# Side-chain swaps in a minibinder against a bacterial DUF4326 domain-containing protein

Target sequence: MTDRPRRIQLSRAKGWRMPDNTVKVDRSTKWGNPYPLQPGRTAEQAVAAFRIHLRETPSLREMAGRELRGKNLACWCPAGAPCHADILLEAANG

Starting binder sequence: SLETRRTMERAYRSVVEQFDYAMSAGRANLEYYVNETADIIDYYEENATSPRQLRQLAEIKRLYRIAEAKLNQ

Predicted starting complex, target first:
Amino acid sequence: MTDRPRRIQLSRAKGWRMPDNTVKVDRSTKWGNPYPLQPGRTAEQAVAAFRIHLRETPSLREMAGRELRGKNLACWCPAGAPCHADILLEAANG
Amino acid sequence: SLETRRTMERAYRSVVEQFDYAMSAGRANLEYYVNETADIIDYYEENATSPRQLRQLAEIKRLYRIAEAKLNQ
């Protein structure tokens, strides 16, 4: 058991279960990154855009502090890949 | 609710705008697209009520089937 919230990769593998104390932050939720990957926008750039988005959307940032603090954040991004969940972890947990 | 409608609209745009990239950008990106789009379908199925939302769901399913078929080749 870890004491720090961490990023979790979602899986459809048989037997996989989302850990306790975990919130989905993919695009099926209000926490999704609205900036698509596309030619000319890398994963790093999409995350950078999300960082700016969160900075400029105080209500979303406040909700992250209230609803996501202390929670693991789950998304489909591969482990180690740039992911907006990292930005949400920063915003929620300081 | 307004939040739910906004979330559906953002999700729909994401599915449509990422499709071409997902189909050409390598297997890891295609798998990511397919997995997230499946969750978006589930979300739409739970929440879609208007004719517009149902048309969006149909289009999301159409793109999903194409992407899923490519992933399974």

All structures and binding outcomes here are computed predictions, and none has been measured.

## E3R

Is E3R, in binder helix 1, predicted to undermine what the starting design already does well?

Result: Yes, it undermines predicted binding. Binder E3 rests against target K30 and forms a salt bridge with it, whereas the arginine variant cannot be placed reliably on the target. Turning an attractive pair into two positive charges is the likely cause. The starting design remains the running best.

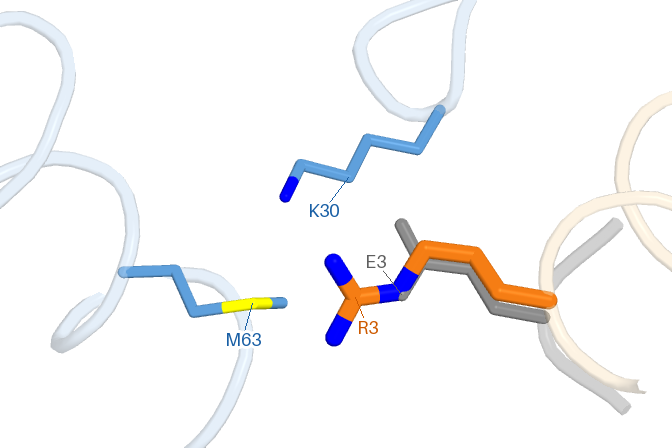
E3R near target K30 and M63, with the old side chain in gray, the new one in orange and target residues in blue. Throughout, dashed lines are the polar contacts of just the one model drawn; the text counts only contacts that most of the models share.

## S14M + A38G

In predicted binding, is S14M + A38G an improvement or a regression over the running best?

Result: Neither; it performs on par and is not kept. In helix 1, M14 lies against target R27, to which serine made a hydrogen bond. In helix 2, position 38 only grazes target R12 as either alanine or glycine. Binder D42 gains a salt bridge to target R12, perhaps offsetting losses that include the bridge from binder E3 to target K30.

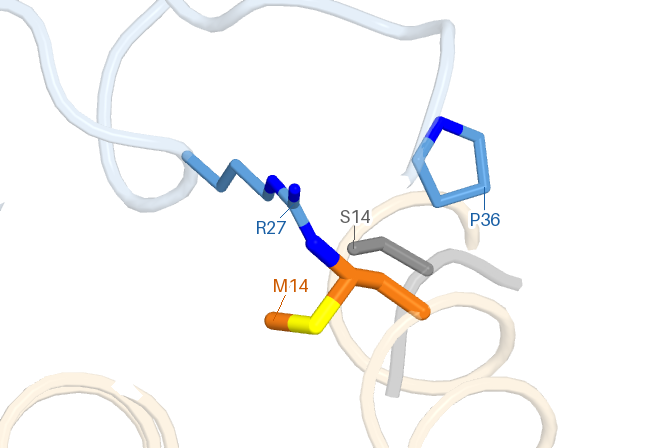
S14M beside target R27 and P36.

## N29E + Y43L

Is N29E + Y43L, with both swaps in helix 2, worth pursuing for binding?

Result: Yes, it is predicted to bind far better and becomes the running best. Binder L43 settles against target S28, which tyrosine hardly reached. Position 29 gives up a faint contact with target L37, and binder Q18 loses its hydrogen bond to target R27. Leucine may fit this target loop better than a bulky ring does, but neither swap is tested alone, so the credit belongs to the pair.

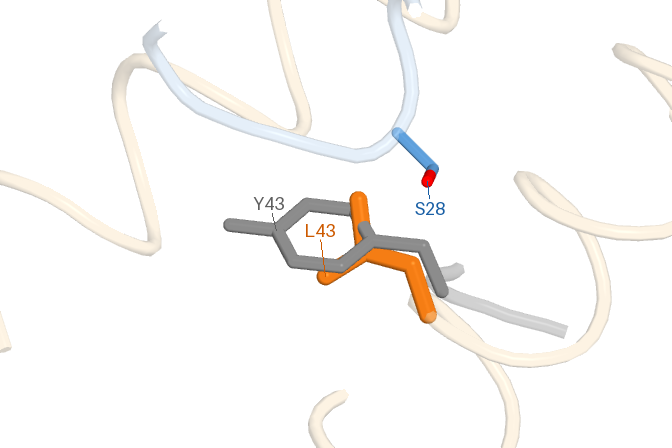
Y43L beside target S28.

## Y12F + E68D

Is predicted binding gained or reduced with Y12F + E68D?

Result: Neither; it is about the same, and the running best stands. Binder position 12, in helix 1, loses a hydroxyl, while position 68, in helix 3, keeps its charge on a shorter side chain. Neither has a lasting target contact before or after, which probably explains why these mild swaps are tolerated.

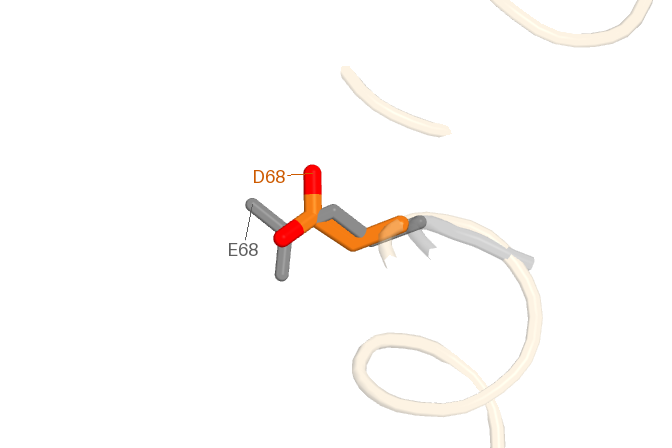
E68D, with no target residue near enough to draw.

## E3D + A11L

For E3D + A11L, both in helix 1, in which direction does predicted binding move, if at all?

Result: Steeply downward, and the pair is dropped. In the running best, binder E3 pairs with target K30 and binder A11 just brushes target R27. The variant has no dependable bound arrangement from which to read new contacts. Aspartate may be too short for the lysine, leucine may crowd the arginine, or both.

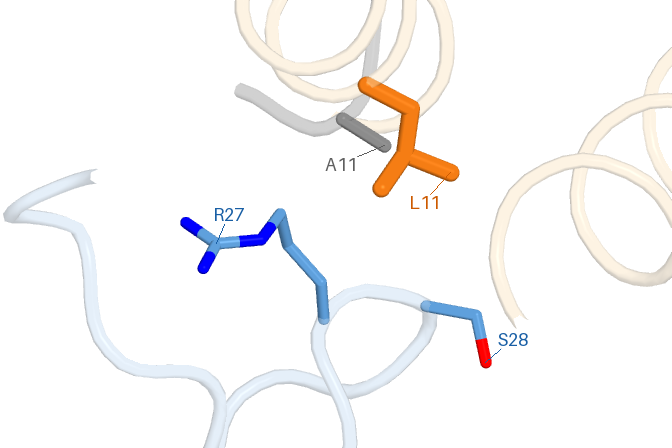
A11L beside target R27 and S28.

## A11D

Is predicted binding to the target diminished in the A11D variant?

Result: Yes, greatly, so alanine stays. Binder D11 forms a salt bridge with target R27, which alanine only skimmed, but the binder now sits differently on the target. Along with the leucine variant, this suggests that the original arrangement needs a small residue here. A new salt bridge need not help when the rest of the interface moves.

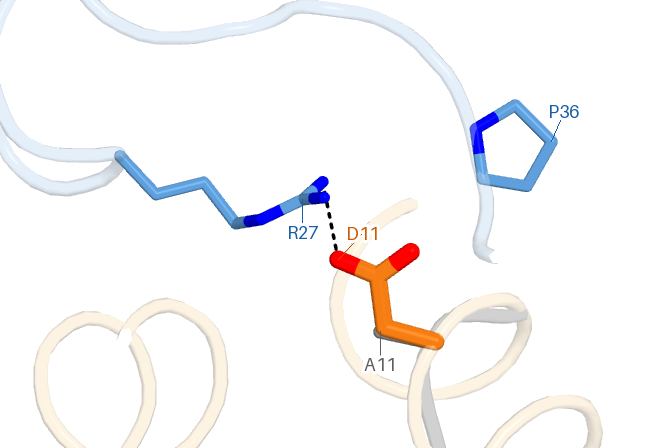
A11D near target R27 and P36, with the old binder laid onto the new pose.

## D20S

Is D20S, in helix 1, expected to undermine what the running best already does well?

Result: No, it keeps pace in predicted binding, though it is not adopted. Neither aspartate nor serine at binder position 20 holds a steady contact with the target, so this negative charge appears to be dispensable.

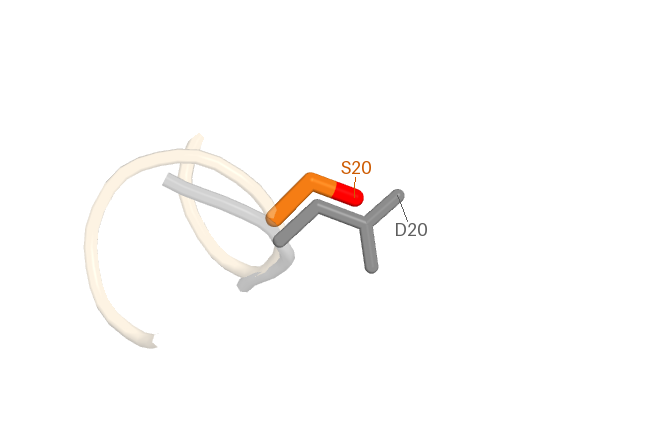
D20S, with no target residue within drawing range.

## R27P

In predicted binding, is the binder's R27P swap an improvement or a regression?

Result: Neither; it is on par, and the running best is unchanged. Binder R27, distinct from the target arginine of the same number, lies in helix 2 and makes no persistent target contact. Nor does its replacement. Proline often disrupts helices, but it may be tolerated this early in one.

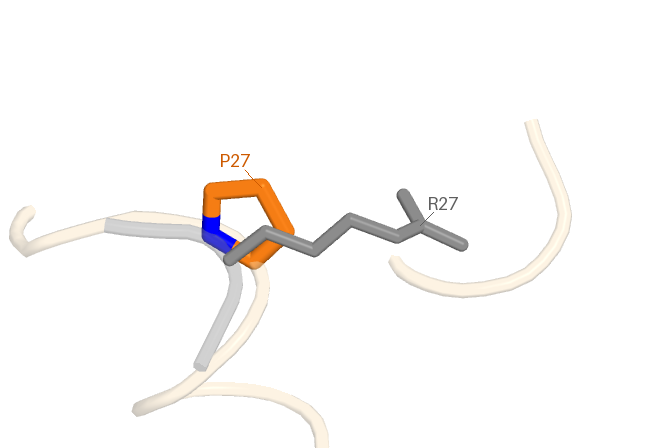
Binder R27P, with no target residue close enough to show.

## Y12S

Is Y12S, in binder helix 1, worth pursuing for binding?

Result: Yes, it is predicted to bind better, and it joins N29E + Y43L in the running best. Position 12 has no steady target contact with either side chain, and the gains appear elsewhere. Binder E17 now leans on target P36, and binder Q18 and Y32 hydrogen-bond to target R27. Removing the large ring may let the helices settle differently, though the contacts do not show how.

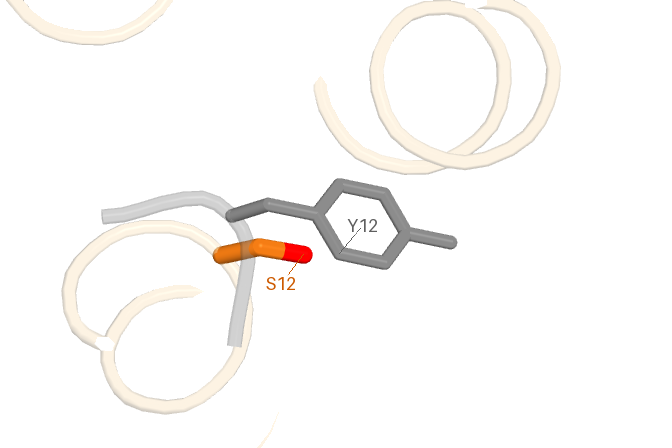
Y12S, with no target residue near enough to appear.

## A38E + D39A

Is predicted binding gained or reduced with A38E + D39A, in helix 2?

Result: Reduced, so neither swap is kept. Binder D39 forms salt bridges with target R12 and K24 and a hydrogen bond with target W76, while alanine leaves only glancing contacts. The new E38 does bridge to target R12, but apparently an acid one position away cannot replace the whole network. Binder E17 and Y32 also lose contacts.

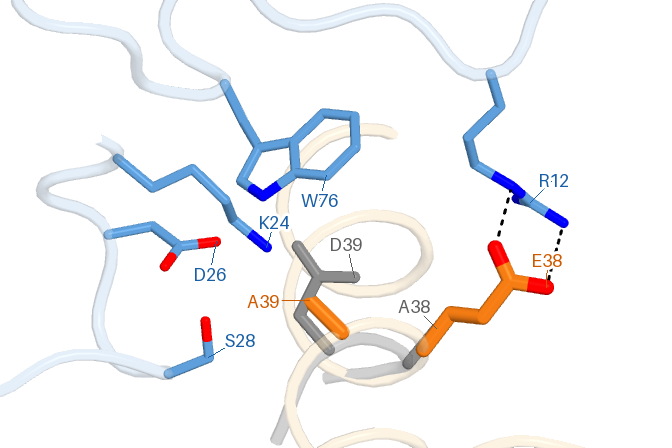
A38E + D39A among target R12, K24, D26, S28 and W76.

## R10T + Q18D

For R10T + Q18D, in helix 1, what is the direction of any change in predicted binding?

Result: Sharply downward, and the variant is set aside. Binder D18 trades glutamine's hydrogen bond to target R27 for a salt bridge. It still bonds to the backbone of target L37 but no longer nestles against that residue. Binder T10 rests on target P34, which arginine only brushed, and binder Y32 loses its hydrogen bond to target R27. The shorter aspartate may disturb this cluster, although either swap could be responsible.

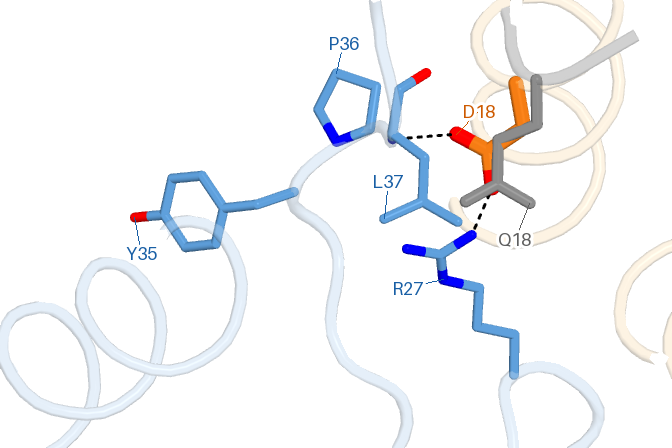
Q18D beside target R27, Y35, P36 and L37.

## R10E + Q18M

Is predicted binding diminished in the R10E + Q18M variant?

Result: No, it is about level, and the running best stays. Binder E10 makes only a marginal contact with target P34, and binder Y21 slips off target P39. Binder M18 lacks glutamine's hydrogen bonds but lies against target R27, P36 and L37. A long, flexible side chain may make up in packing what it loses in polar bonds, though methionine is not tested alone.

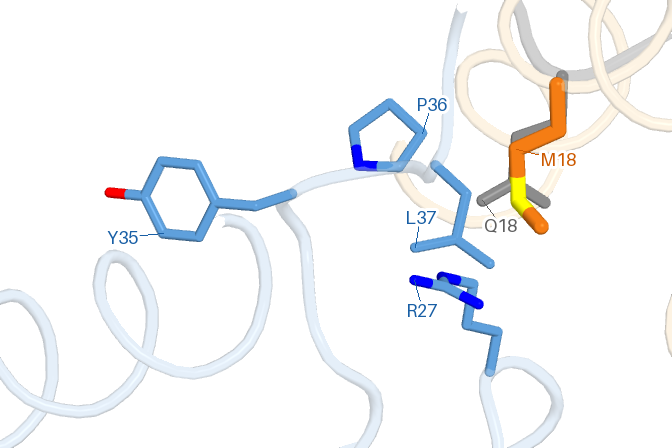
Q18M beside target R27, Y35, P36 and L37.

## T7Q

Is T7Q, in helix 1, predicted to undermine what the running best does well?

Result: Yes, predicted binding suffers badly, and threonine stays. Binder Q7 keeps the contact with target T29 and adds a hydrogen bond to the backbone of target S28. However, binder E3, E17 and Y32 lose their packing against target K30, P36 and L37, respectively. The longer side chain may act as a wedge, gaining one bond while loosening the wider interface.

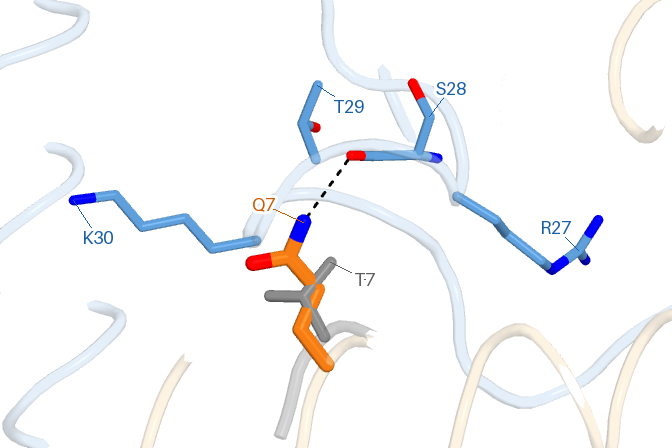
T7Q beside target R27, S28, T29 and K30.

## E36Y + D39A

In predicted binding, is E36Y + D39A, in helix 2, an improvement or a regression?

Result: A large regression, and it is discarded. Binder E36 holds target R27 through a salt bridge and a hydrogen bond to its backbone, while binder D39 engages target R12, K24 and W76. With both acids replaced, no reliable complex emerges. Both sit near the negative target D26, but their partnerships seem to outweigh that repulsion. Tyrosine's bulk may add to the damage.

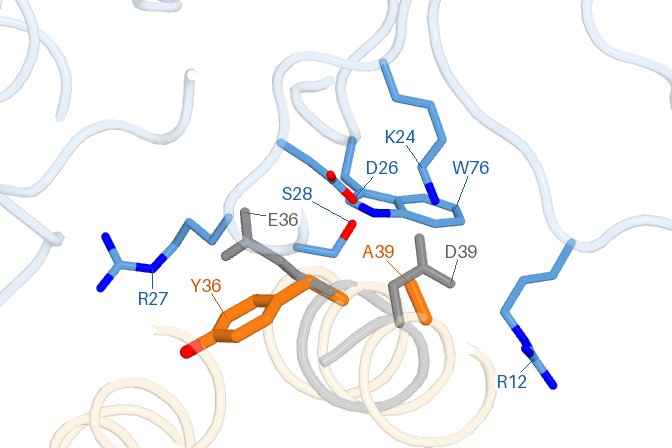
E36Y + D39A among target R12, K24, D26, R27, S28 and W76.

## R10K + D39P

Is R10K + D39P worth pursuing for binding?

Result: No, it is predicted to bind far worse and is dropped. Binder P39 still touches target W76 but has none of aspartate's salt bridges or its hydrogen bond. Binder K10 loses arginine's faint contacts, and binder Y32 and N35 lose hydrogen bonds too. Proline is the likelier culprit, since it removes the charge and may bend the middle of helix 2, but the swaps are not separated.

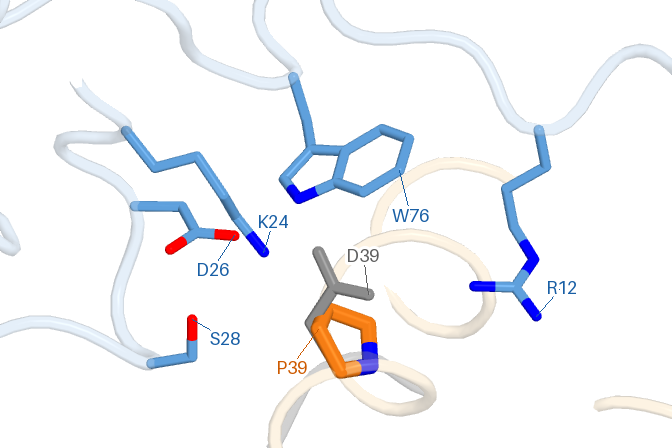
D39P among target R12, K24, D26, S28 and W76.

## Q18V

Is predicted binding gained or reduced with Q18V?

Result: Reduced, so glutamine stays. Binder V18 retains only the contact with target P36, giving up target R27 and L37, and binder E17 and Y32 also lose contacts. Valine is short and cannot hydrogen-bond through its side chain. Read alongside the aspartate and methionine variants, this suggests that reach matters at position 18.

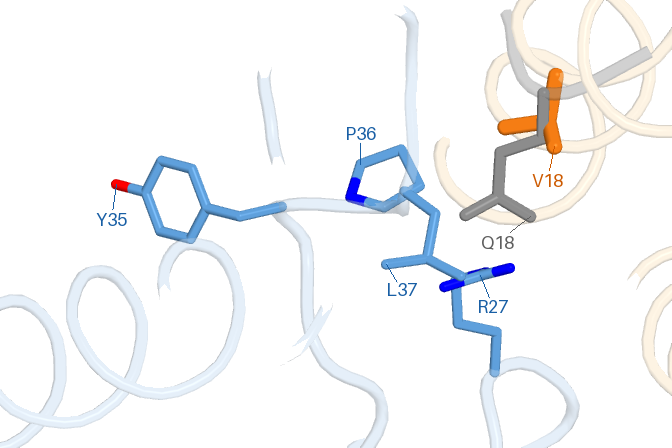
Q18V beside target R27, Y35, P36 and L37.

## Y32Q

For Y32Q, in helix 2, which way does predicted binding shift, if at all?

Result: Downward, and tyrosine is retained. Binder Q32 still meets target W76 and C77 but loses the hydrogen bond to target R27 and the contact with target L37. A new bond from binder R10 to the backbone of target K30 does not appear to compensate. Tyrosine probably suits the site because its broad ring and hydroxyl span several target loop segments.

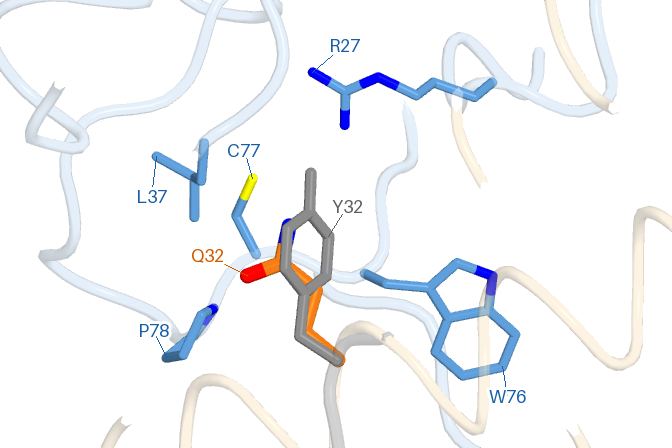
Y32Q among target R27, L37, W76, C77 and P78.

## N35L

Is predicted binding diminished with N35L, in helix 2?

Result: Yes, it is diminished, and the swap is not kept. Binder N35 rests on target W76 and hydrogen-bonds to target R12, including through a backbone contact. Leucine lies against both residues but makes no such bonds. Nonpolar contact of similar size seems a poor substitute beside this arginine.

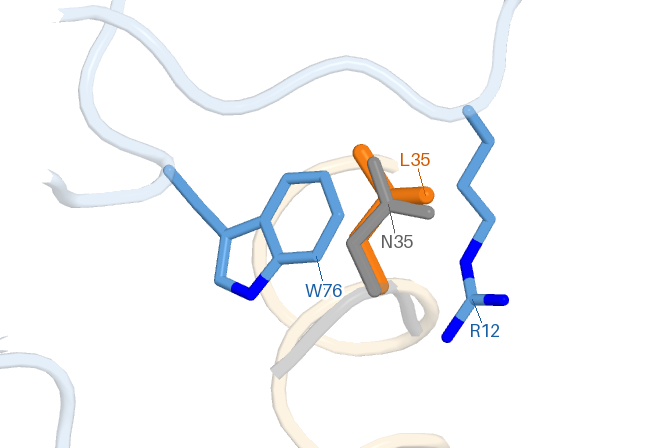
N35L beside target R12 and W76.

## N35D

Is N35D expected to undermine what the running best already does well?

Result: Yes, predicted binding falls, and asparagine stays. Binder D35 keeps the backbone hydrogen bond with target R12 and the contact with target W76, and it adds a salt bridge to that arginine. These local contacts do not explain the decline. Binder E17 and Y32 lose their packing on target P36 and L37, so the new charge may tug the binder out of position.

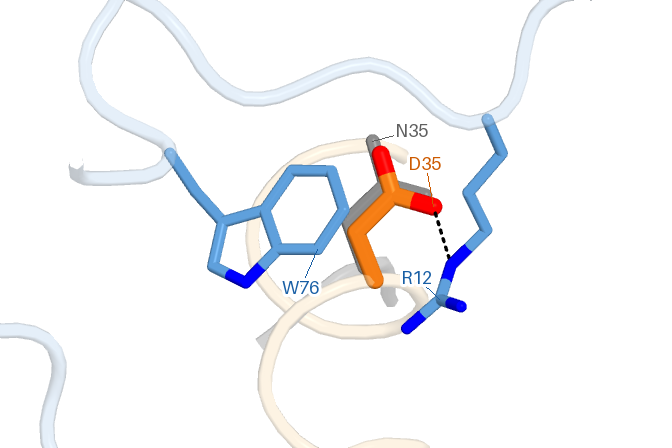
N35D beside target R12 and W76.

## N29E + Y43L + Y12S

The overall best design carries these three swaps and is predicted to bind far better than the start, with a confidently modelled interface.

Final binder sequence: SLETRRTMERASRSVVEQFDYAMSAGRAELEYYVNETADIIDLYEENATSPRQLRQLAEIKRLYRIAEAKLNQ

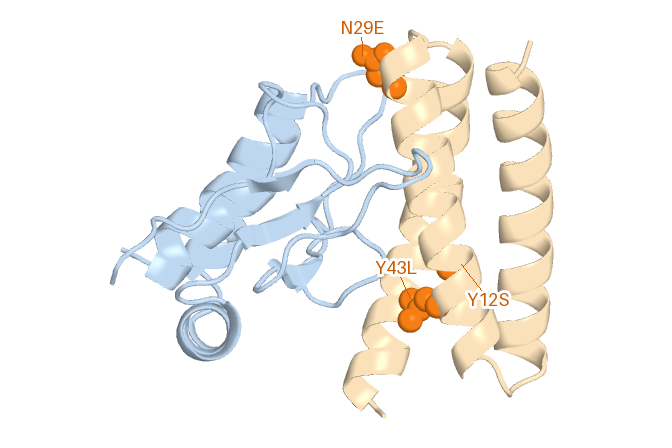
The whole final complex, with the target in pale blue, the binder in pale orange and the side chains changed from the start as orange spheres.

## What this target wants from a binder

The predictions favor two helices laid across a site made mostly of target loops, with target R27 at its hub. On binder helix 2, they favor acids at 36 and 39, the first facing target R27 and the second target R12 and K24. Around these, they favor tyrosine at 32 and neutral asparagine at 35, both against target W76. Binder I40 and L43 supply aliphatic packing at target S28, although the leucine's benefit is seen only together with N29E.

On binder helix 1, the predictions favor glutamate at 3 opposite target K30, compact residues at 7 and 11, and a long side chain at 18, glutamine or possibly methionine, that reaches target R27, P36 and L37. Binder E17 and Y21 cover the target loop from P36 to P39. Serine at binder position 12 appears to help indirectly, while binder positions 20, 27 and 68 tolerate the swaps tried.

The predictions argue against a positive charge at binder position 3, larger residues at 7 or 11, short ones at 18, and removal of the acids at 36 and 39. They also caution against judging a swap by one new bond: variants with added salt bridges at binder positions 11, 18, 35 and 38 all fare worse in modelled binding, each with a shifted pose or contacts lost elsewhere.